Substitutions in a helical minibinder against a MoaF-like protein

The starting design is an 83-residue helical minibinder that lies across strands and loops of its target, a MoaF-like domain-containing protein from Algoriphagus. All structures and effects on binding described here come from evaluating computer models, and none is measured.

Target sequence: MKYFASLLVLASIILAGCSDSESVTYIGKTLEYQYGESIYHVTFDSDSEMHWEAVAGDETGAKEFETYKAEWIDSQKLFITWGEANGIGVSQILDFENGIVYNHLLRDRDVSIGMGEIRFLD

Starting binder sequence: NELEEKKRKSKEKLEETKQRLLKEIRENKPSTEEEKEEMVQEAIGLMKRDAKFLKEDFGEEAKEEAKEYLEKVKEEFKEAVNQ

The binder's second helix makes most of the contacts. Its Glu42 and Leu46 rest on target Lys63 and Ala62, while Lys48, Arg49, Lys52 and Lys55 face an acidic patch formed by target Asp58, Glu59 and Glu84. Binder Asp50 pairs with target Arg107, and Phe53 covers target Ile88 and Leu105. Each step makes substitutions in the best binder so far, called the parent sequence, and is judged against it.

Step 1 combines Arg20Lys, Arg49Phe and Phe53Leu. Arg20 grazes target Ala85 and Asn86, Arg49 lies on target Trp52 and forms salt bridges with Glu59 and Glu84, and Phe53 contacts target Ile88, Leu105, Arg107 and Asp110. The predicted effect is strongly negative, and the binder cannot be placed reliably. Losing the charge that matches the acidic patch is one plausible cause.

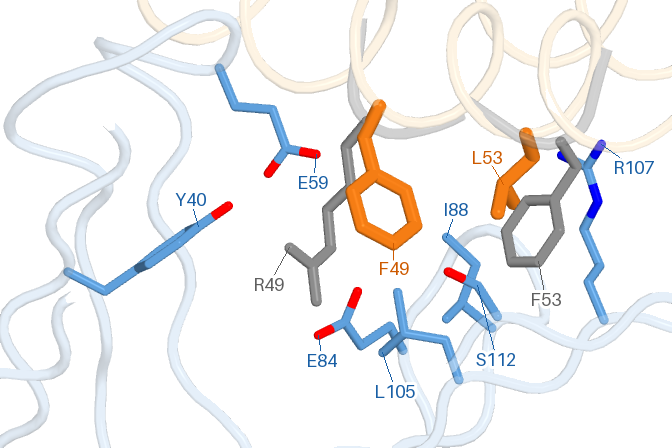
Arg49Phe and Phe53Leu overlaid on the parent's pose near target Glu59, Glu84 and Leu105, with old side chains gray, new ones orange and target residues blue. Dashes in these pictures mark polar contacts in a single prediction; the text counts only contacts that most of the models share.

Step 2 makes Arg49Met and Phe53His at the same sites and adds Lys55Arg, whose lysine pairs with target Asp58. Again the predicted effect is strongly negative, with no dependable pose. Methionine cannot form salt bridges and histidine is more polar than phenylalanine, so either may contribute.

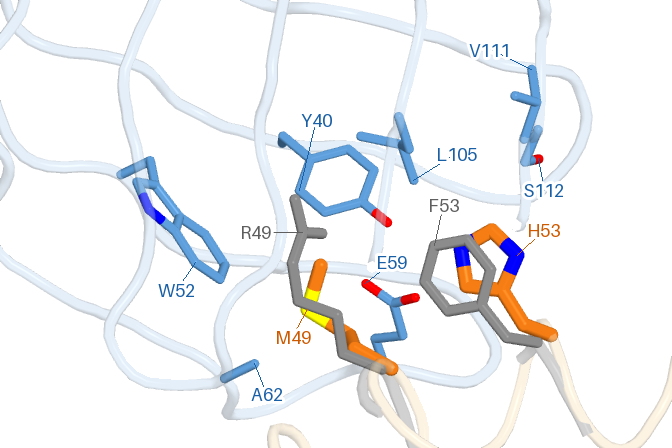
Arg49Met and Phe53His overlaid on the parent's pose near target Trp52, Glu59 and Leu105.

Step 3 tries Arg20Glu, Lys48Thr and Arg49Gln. Like Arg49, Lys48 meets the acidic patch, in its case at target Asp58. The result is a large negative predicted effect and an uncertain placement. All three substitutions remove positive charge, which probably suits this surface poorly.

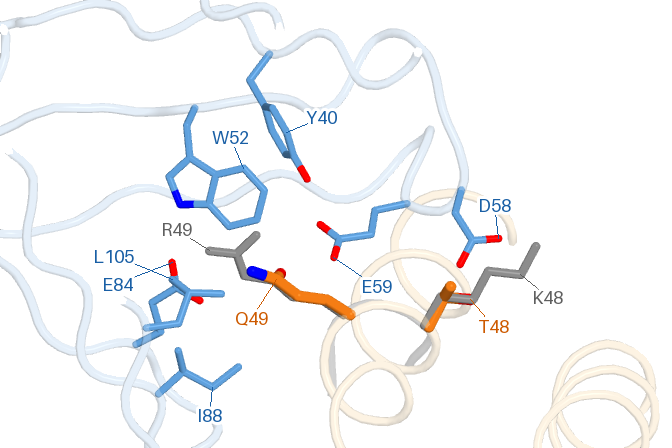
Arg49Gln and Lys48Thr overlaid on the parent's pose near target Asp58, Glu59 and Glu84.

Step 4 pairs Lys13Arg, where the lysine brushes target Arg107, with Leu70Phe in the third helix, which has no steady target contact. The predicted effect is neutral, and the parent sequence stays. Arg13 forms a salt bridge with target Asp108 but also lies against the positive Arg107, so attraction and repulsion may cancel.

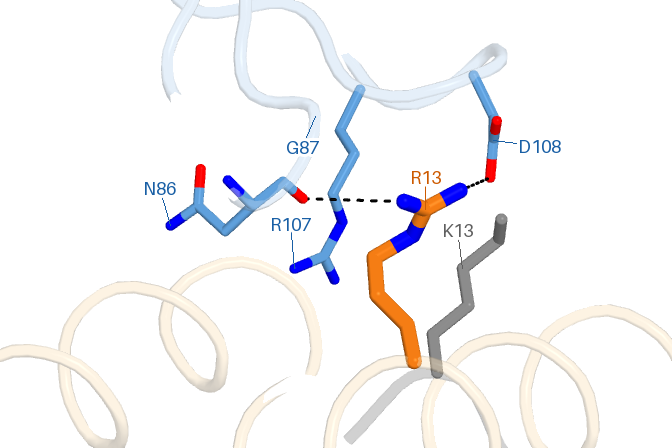
Lys13Arg beside target Arg107 and Asp108.

Step 5 introduces Gln41Ser and Lys52Leu. Gln41 skims target Thr60, Gly61 and Ala62, and Lys52 pairs with target Glu59. The predicted effect is strongly negative. No reliable pose emerges to explain it, though the binder has again lost a positive charge facing the acidic patch.

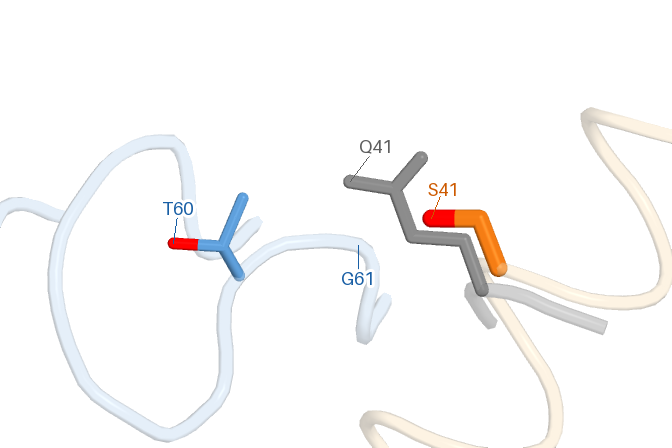
Gln41Ser beside target Thr60 and Gly61.

Step 6 makes Gln41Glu and Glu42Tyr, neighbors that face the target from Thr60 to Lys63. Here too the predicted effect is strongly negative and the pose is unresolved. An aromatic ring at position 42 may fit poorly against the strand, but its share cannot be separated.

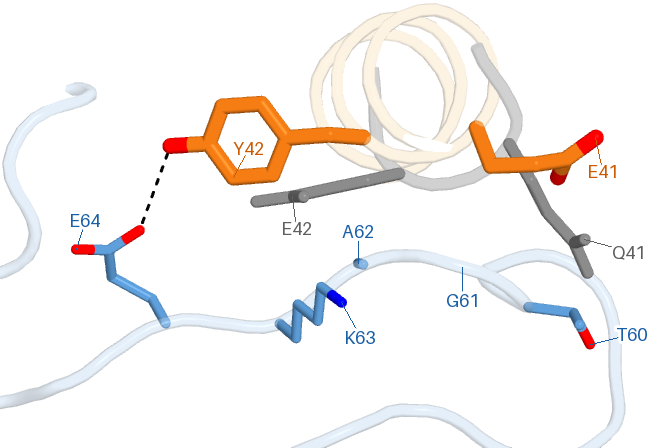
Glu42Tyr and Gln41Glu along target Thr60 to Glu64.

Step 7 combines Leu3Glu, Glu42Arg and Asp57Ala. Leu3 has no lasting target contact, Glu42 rests on target Lys63, and Asp57 sits near the like-charged target Asp110. The predicted effect is strongly positive, and all three substitutions enter the parent sequence. Arg42 still rests on target Lys63, now hydrogen bonding to its backbone and forming a salt bridge with Glu64. Glu3 and Ala57 make no steady contact. Elsewhere, binder Glu38 gains a salt bridge to target Lys63, while Lys52 loses its own to target Glu59. The gain probably reflects new bonds along the strand together with less repulsion near target Asp110.

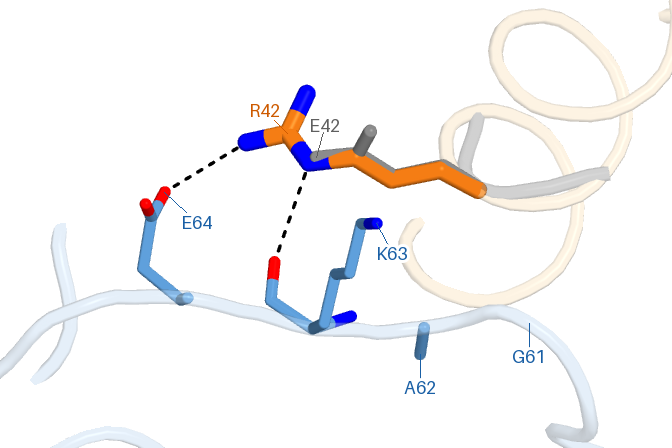
Glu42Arg beside target Lys63 and Glu64.

Step 8 applies Lys13Glu, Arg42Ser and Asp50Ala to the new parent sequence. Here Lys13 leans on target Arg107, Arg42 holds target Lys63 and Glu64, and Asp50 bonds to target Asn86 and Arg107. The predicted effect is negative. Glu13 gains a salt bridge to target Arg107, but Ser42 and Ala50 retain only packing contacts, and the new pair apparently does not repay the lost bonds.

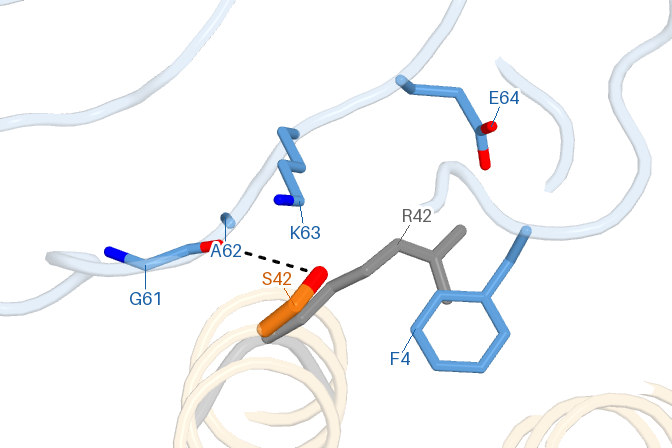
Arg42Ser beside target Lys63 and Glu64.

Step 9 tests Ser10Asp, Gln41Thr and Arg49Glu. Ser10 lightly touches target Arg107 and Asp110, Gln41 now bonds to the backbone of target Thr60, and Arg49 bridges target Glu59 and Glu84. A strongly negative predicted effect follows. Thr41 loses the backbone bond, Asp10 approaches target Asp110, and Glu49, though still on target Trp52, lies near Glu84. Repulsion between acids is a likely reason.

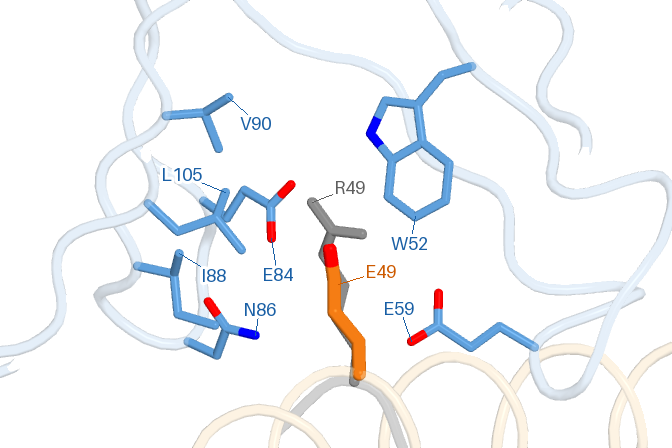
Arg49Glu among target Trp52, Glu59 and Glu84.

Step 10 brings Leu46Ile, Lys48Tyr and Asp50Glu. Leu46 sits on target Trp52 and Ala62, Lys48 pairs with target Asp58, and Asp50 bonds to target Asn86 and Arg107. The predicted effect is negative and large. Ile46 no longer reaches the tryptophan, Tyr48 loses the salt bridge, and Glu50 keeps its charge pair but not the hydrogen bonds. Even conservative substitutions, it seems, can disturb a close fit.

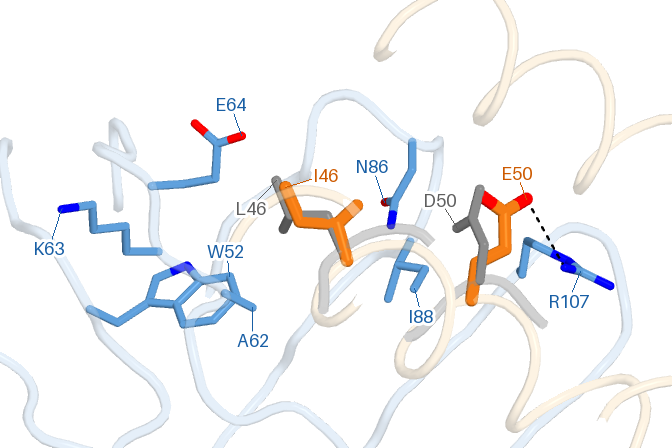
Leu46Ile and Asp50Glu near target Trp52, Ala62, Asn86 and Arg107.

Step 11 makes Leu14Phe, Gln41Arg and Asp50Leu. Leu14 has no steady target contact, whereas Gln41 bonds to target Thr60 and Asp50 to target Asn86 and Arg107. The predicted effect is strongly negative. Leu50 nestles against target Ile88 and Arg107. Arg41 bonds to the backbone of target Gly61 but crowds the positive Lys63, and binder Arg42 loses its backbone bond there. That disturbance may outweigh the contacts gained by the first helix.

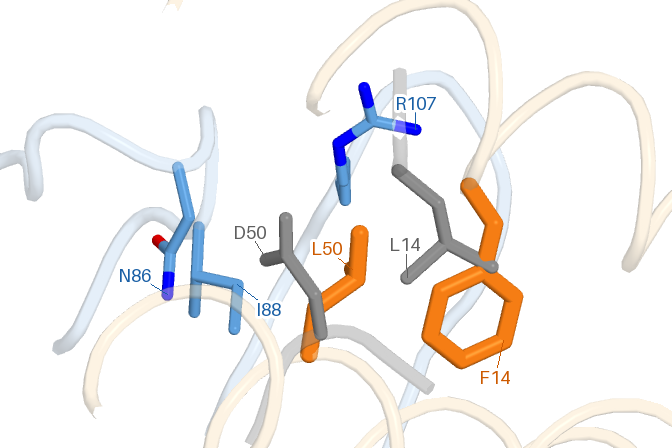
Asp50Leu and Leu14Phe, with target Asn86, Ile88 and Arg107.

Step 12 pairs Ser10His with Glu56Gln. Ser10 only grazes target Arg107 and Asp110, and Glu56 has no steady partner in this parent sequence. The predicted effect is neutral, so neither is kept. His10 hydrogen bonds to target Asp110 and Gln56 to target Ser112. Exposed hydrogen bonds may gain little because they replace bonds to water.

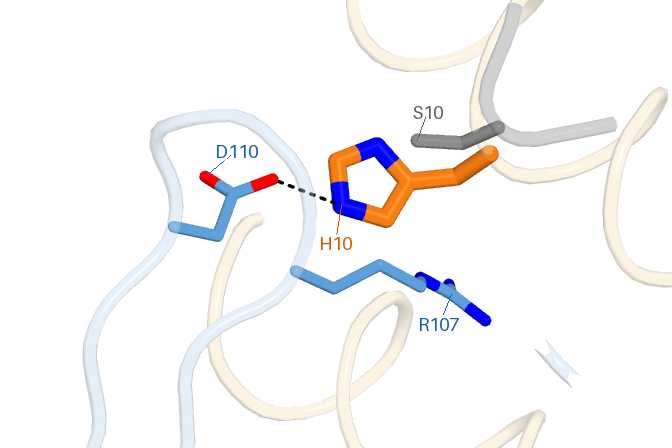
Ser10His beside target Arg107 and Asp110.

Step 13 uses Gln41Leu and Arg42Ser to replace residues bonded to the target backbone at Thr60 and Lys63. The predicted effect is strongly negative. Leu41 rests on target Gly61, while Ser42 hardly reaches the strand and has no salt bridge to target Glu64. This end of the helix has probably lost its polar anchoring.

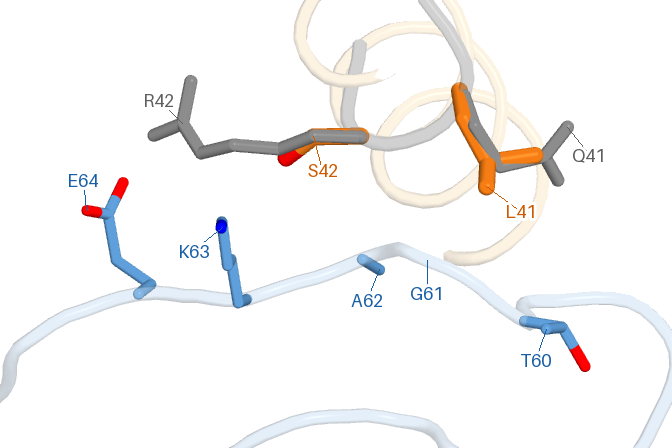
Arg42Ser and Gln41Leu along target Thr60 to Glu64.

Step 14 combines Lys6Asn, Arg20Tyr and Gly45Lys. Lys6 pairs with target Asp110, Arg20 lies on target Ala85, and Gly45 just touches target Glu59, Thr60 and Ala62. The predicted effect is strongly negative, leaving no trustworthy pose. Lysine may not fit where glycine sat, although the first-helix substitutions could matter as much.

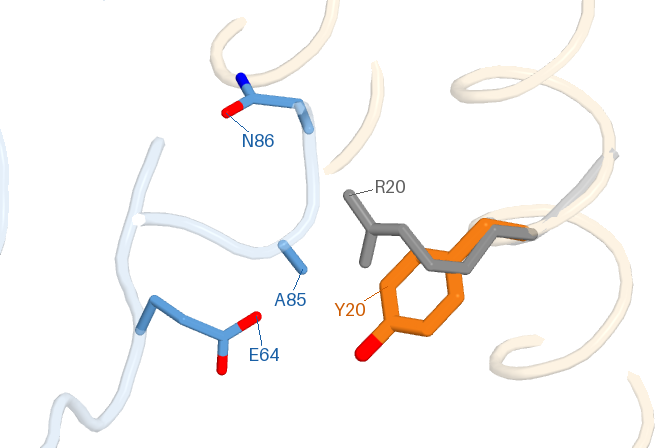
Arg20Tyr overlaid on the parent's pose near target Glu64, Ala85 and Asn86.

Step 15 tries Ser10Asn, Lys29Pro and Phe53Arg. Ser10 is at the edge of the interface, Lys29 is in a loop without steady target contact, and Phe53 covers target Ile88, Leu105, Arg107 and Asp110. The predicted effect is negative. Arg53 keeps only Ile88 and Leu105 of those partners, and Asn10 and Pro29 have none. A flexible, charged chain probably covers this surface less well than a ring.

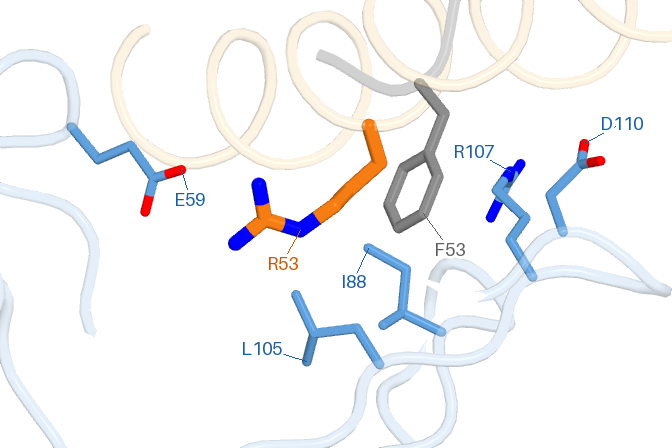
Phe53Arg near target Ile88, Leu105, Arg107 and Asp110.

Step 16 makes Arg42Tyr, Asp50Ser and Phe53Ile, changing the partners of target Glu64, Arg107 and Leu105, respectively. Their joint predicted effect is strongly negative, and the binder's position becomes uncertain. Removing salt bridges and aromatic packing together may leave too little to hold it.

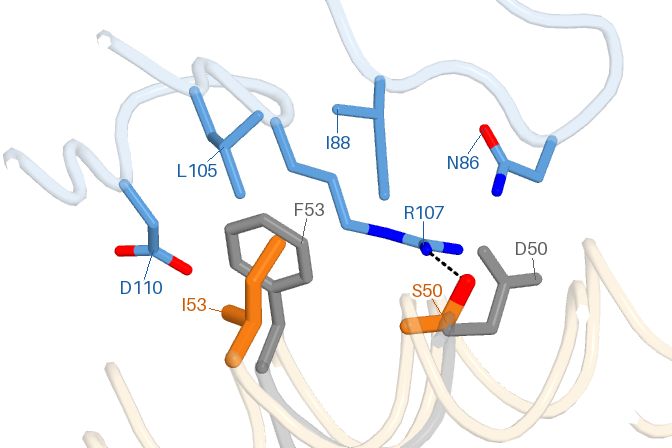
Phe53Ile and Asp50Ser near target Asn86, Ile88, Leu105 and Arg107.

Step 17 pairs Gln41Leu with Lys52Arg. Gln41 bonds to target Thr60, and Lys52 now only brushes target Ser112. With a neutral predicted effect, the parent sequence stays. Leu41 lies on target Gly61, Arg52 pairs with target Glu59, and binder Lys55 pairs with target Asp58. Tolerance of Leu41 here suggests that Arg42Ser drove much of the loss in step 13.

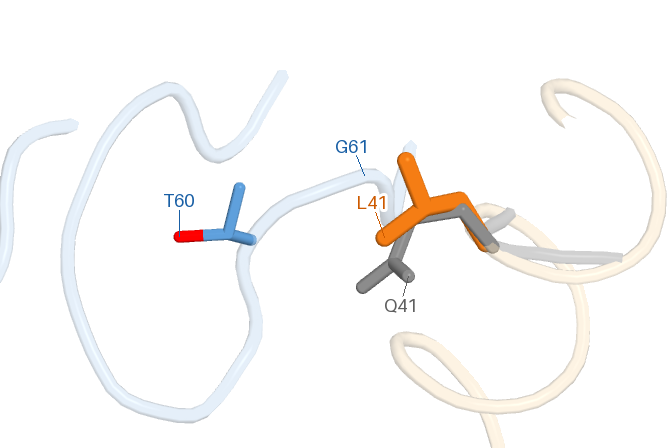
Gln41Leu beside target Thr60 and Gly61.

Step 18 introduces Lys6Arg and Arg42Ser, at residues that pair with target Asp110 and Glu64. The predicted effect is negative. Arg6 preserves its salt bridge, whereas Ser42 trades the arginine's contacts for a bond to the backbone of target Gly61. Serine's short reach and lack of charge are the likely explanation.

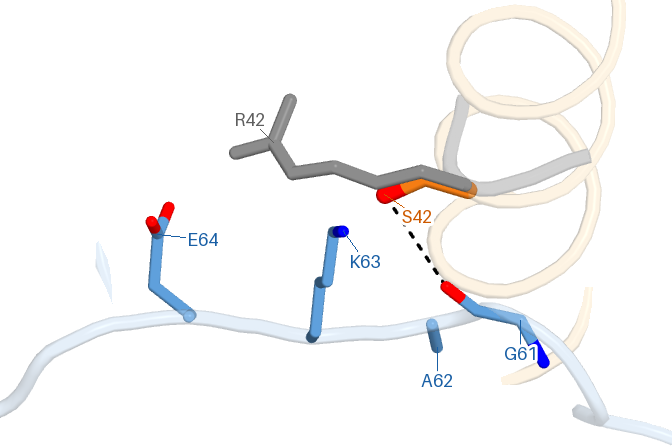
Arg42Ser near target Gly61, Lys63 and Glu64.

Step 19 combines Ser10His and Asp50Ala. Ser10 skims target Arg107 and Asp110, while Asp50 bonds to target Asn86 and forms a salt bridge with Arg107. The predicted effect is positive, and both are kept. His10 packs against and hydrogen bonds to target Arg107 and Asp110. Ala50 gives up the salt bridge but retains packing on target Asn86 and a backbone hydrogen bond to Arg107. Binder Arg49, Lys52 and Phe53 gain packing on target Glu84, Leu105 and Leu106, respectively. Neither substitution brought a gain with its other partners in steps 8 and 12, so they may cooperate, with alanine letting the helix settle while histidine engages the target arginine.

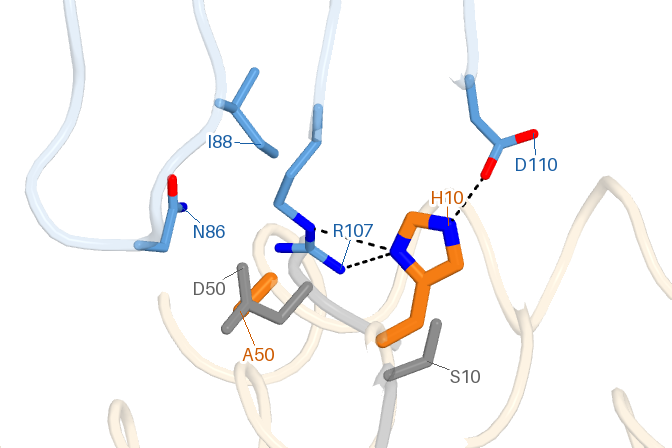
Asp50Ala and Ser10His near target Asn86, Arg107 and Asp110.

The best design overall carries Leu3Glu, Ser10His, Glu42Arg, Asp50Ala and Asp57Ala. Relative to the start, their predicted effect is strongly positive, and the interface is modelled with confidence.

Final binder sequence: NEEEEKKRKHKEKLEETKQRLLKEIRENKPSTEEEKEEMVQRAIGLMKRAAKFLKEAFGEEAKEEAKEYLEKVKEEFKEAVNQ

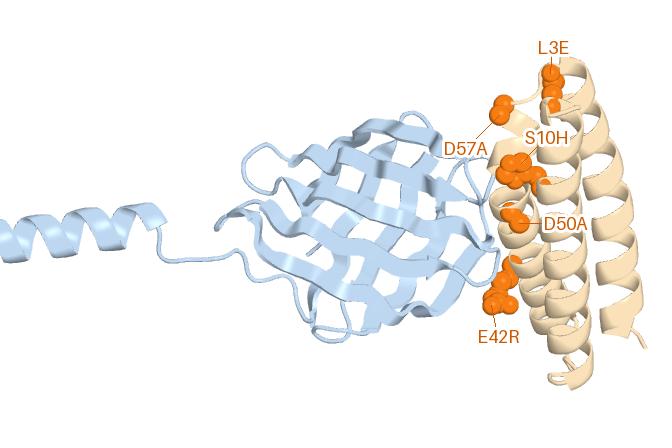
The final complex, with the target pale blue, the binder pale orange and side chains that differ from the start as orange spheres.

Against this target, the predictions favor a helix with three main anchors, each inferred from substitutions made in groups. Binder position 42 wants a long, positive side chain, with arginine reaching target Glu64 and the backbone of Lys63. Position 49 wants arginine lying on target Trp52 and pairing with Glu59 and Glu84. Position 53 wants a nonpolar aromatic ring over target Ile88 and Leu105. In support, binder Leu46 covers target Trp52 and Ala62, lysines face target Asp58, Asp108 and Asp110, and His10 together with a small Ala50 accommodates target Arg107.

The predictions disfavor stripping positive charge from the face that meets the acidic patch, placing acids near target Glu84 or Asp110, and putting serine or tyrosine at binder position 42. More tentatively, they argue against added bulk at binder positions 45 and 50, and against new contacts that bring like charges together or cost an anchor its hold.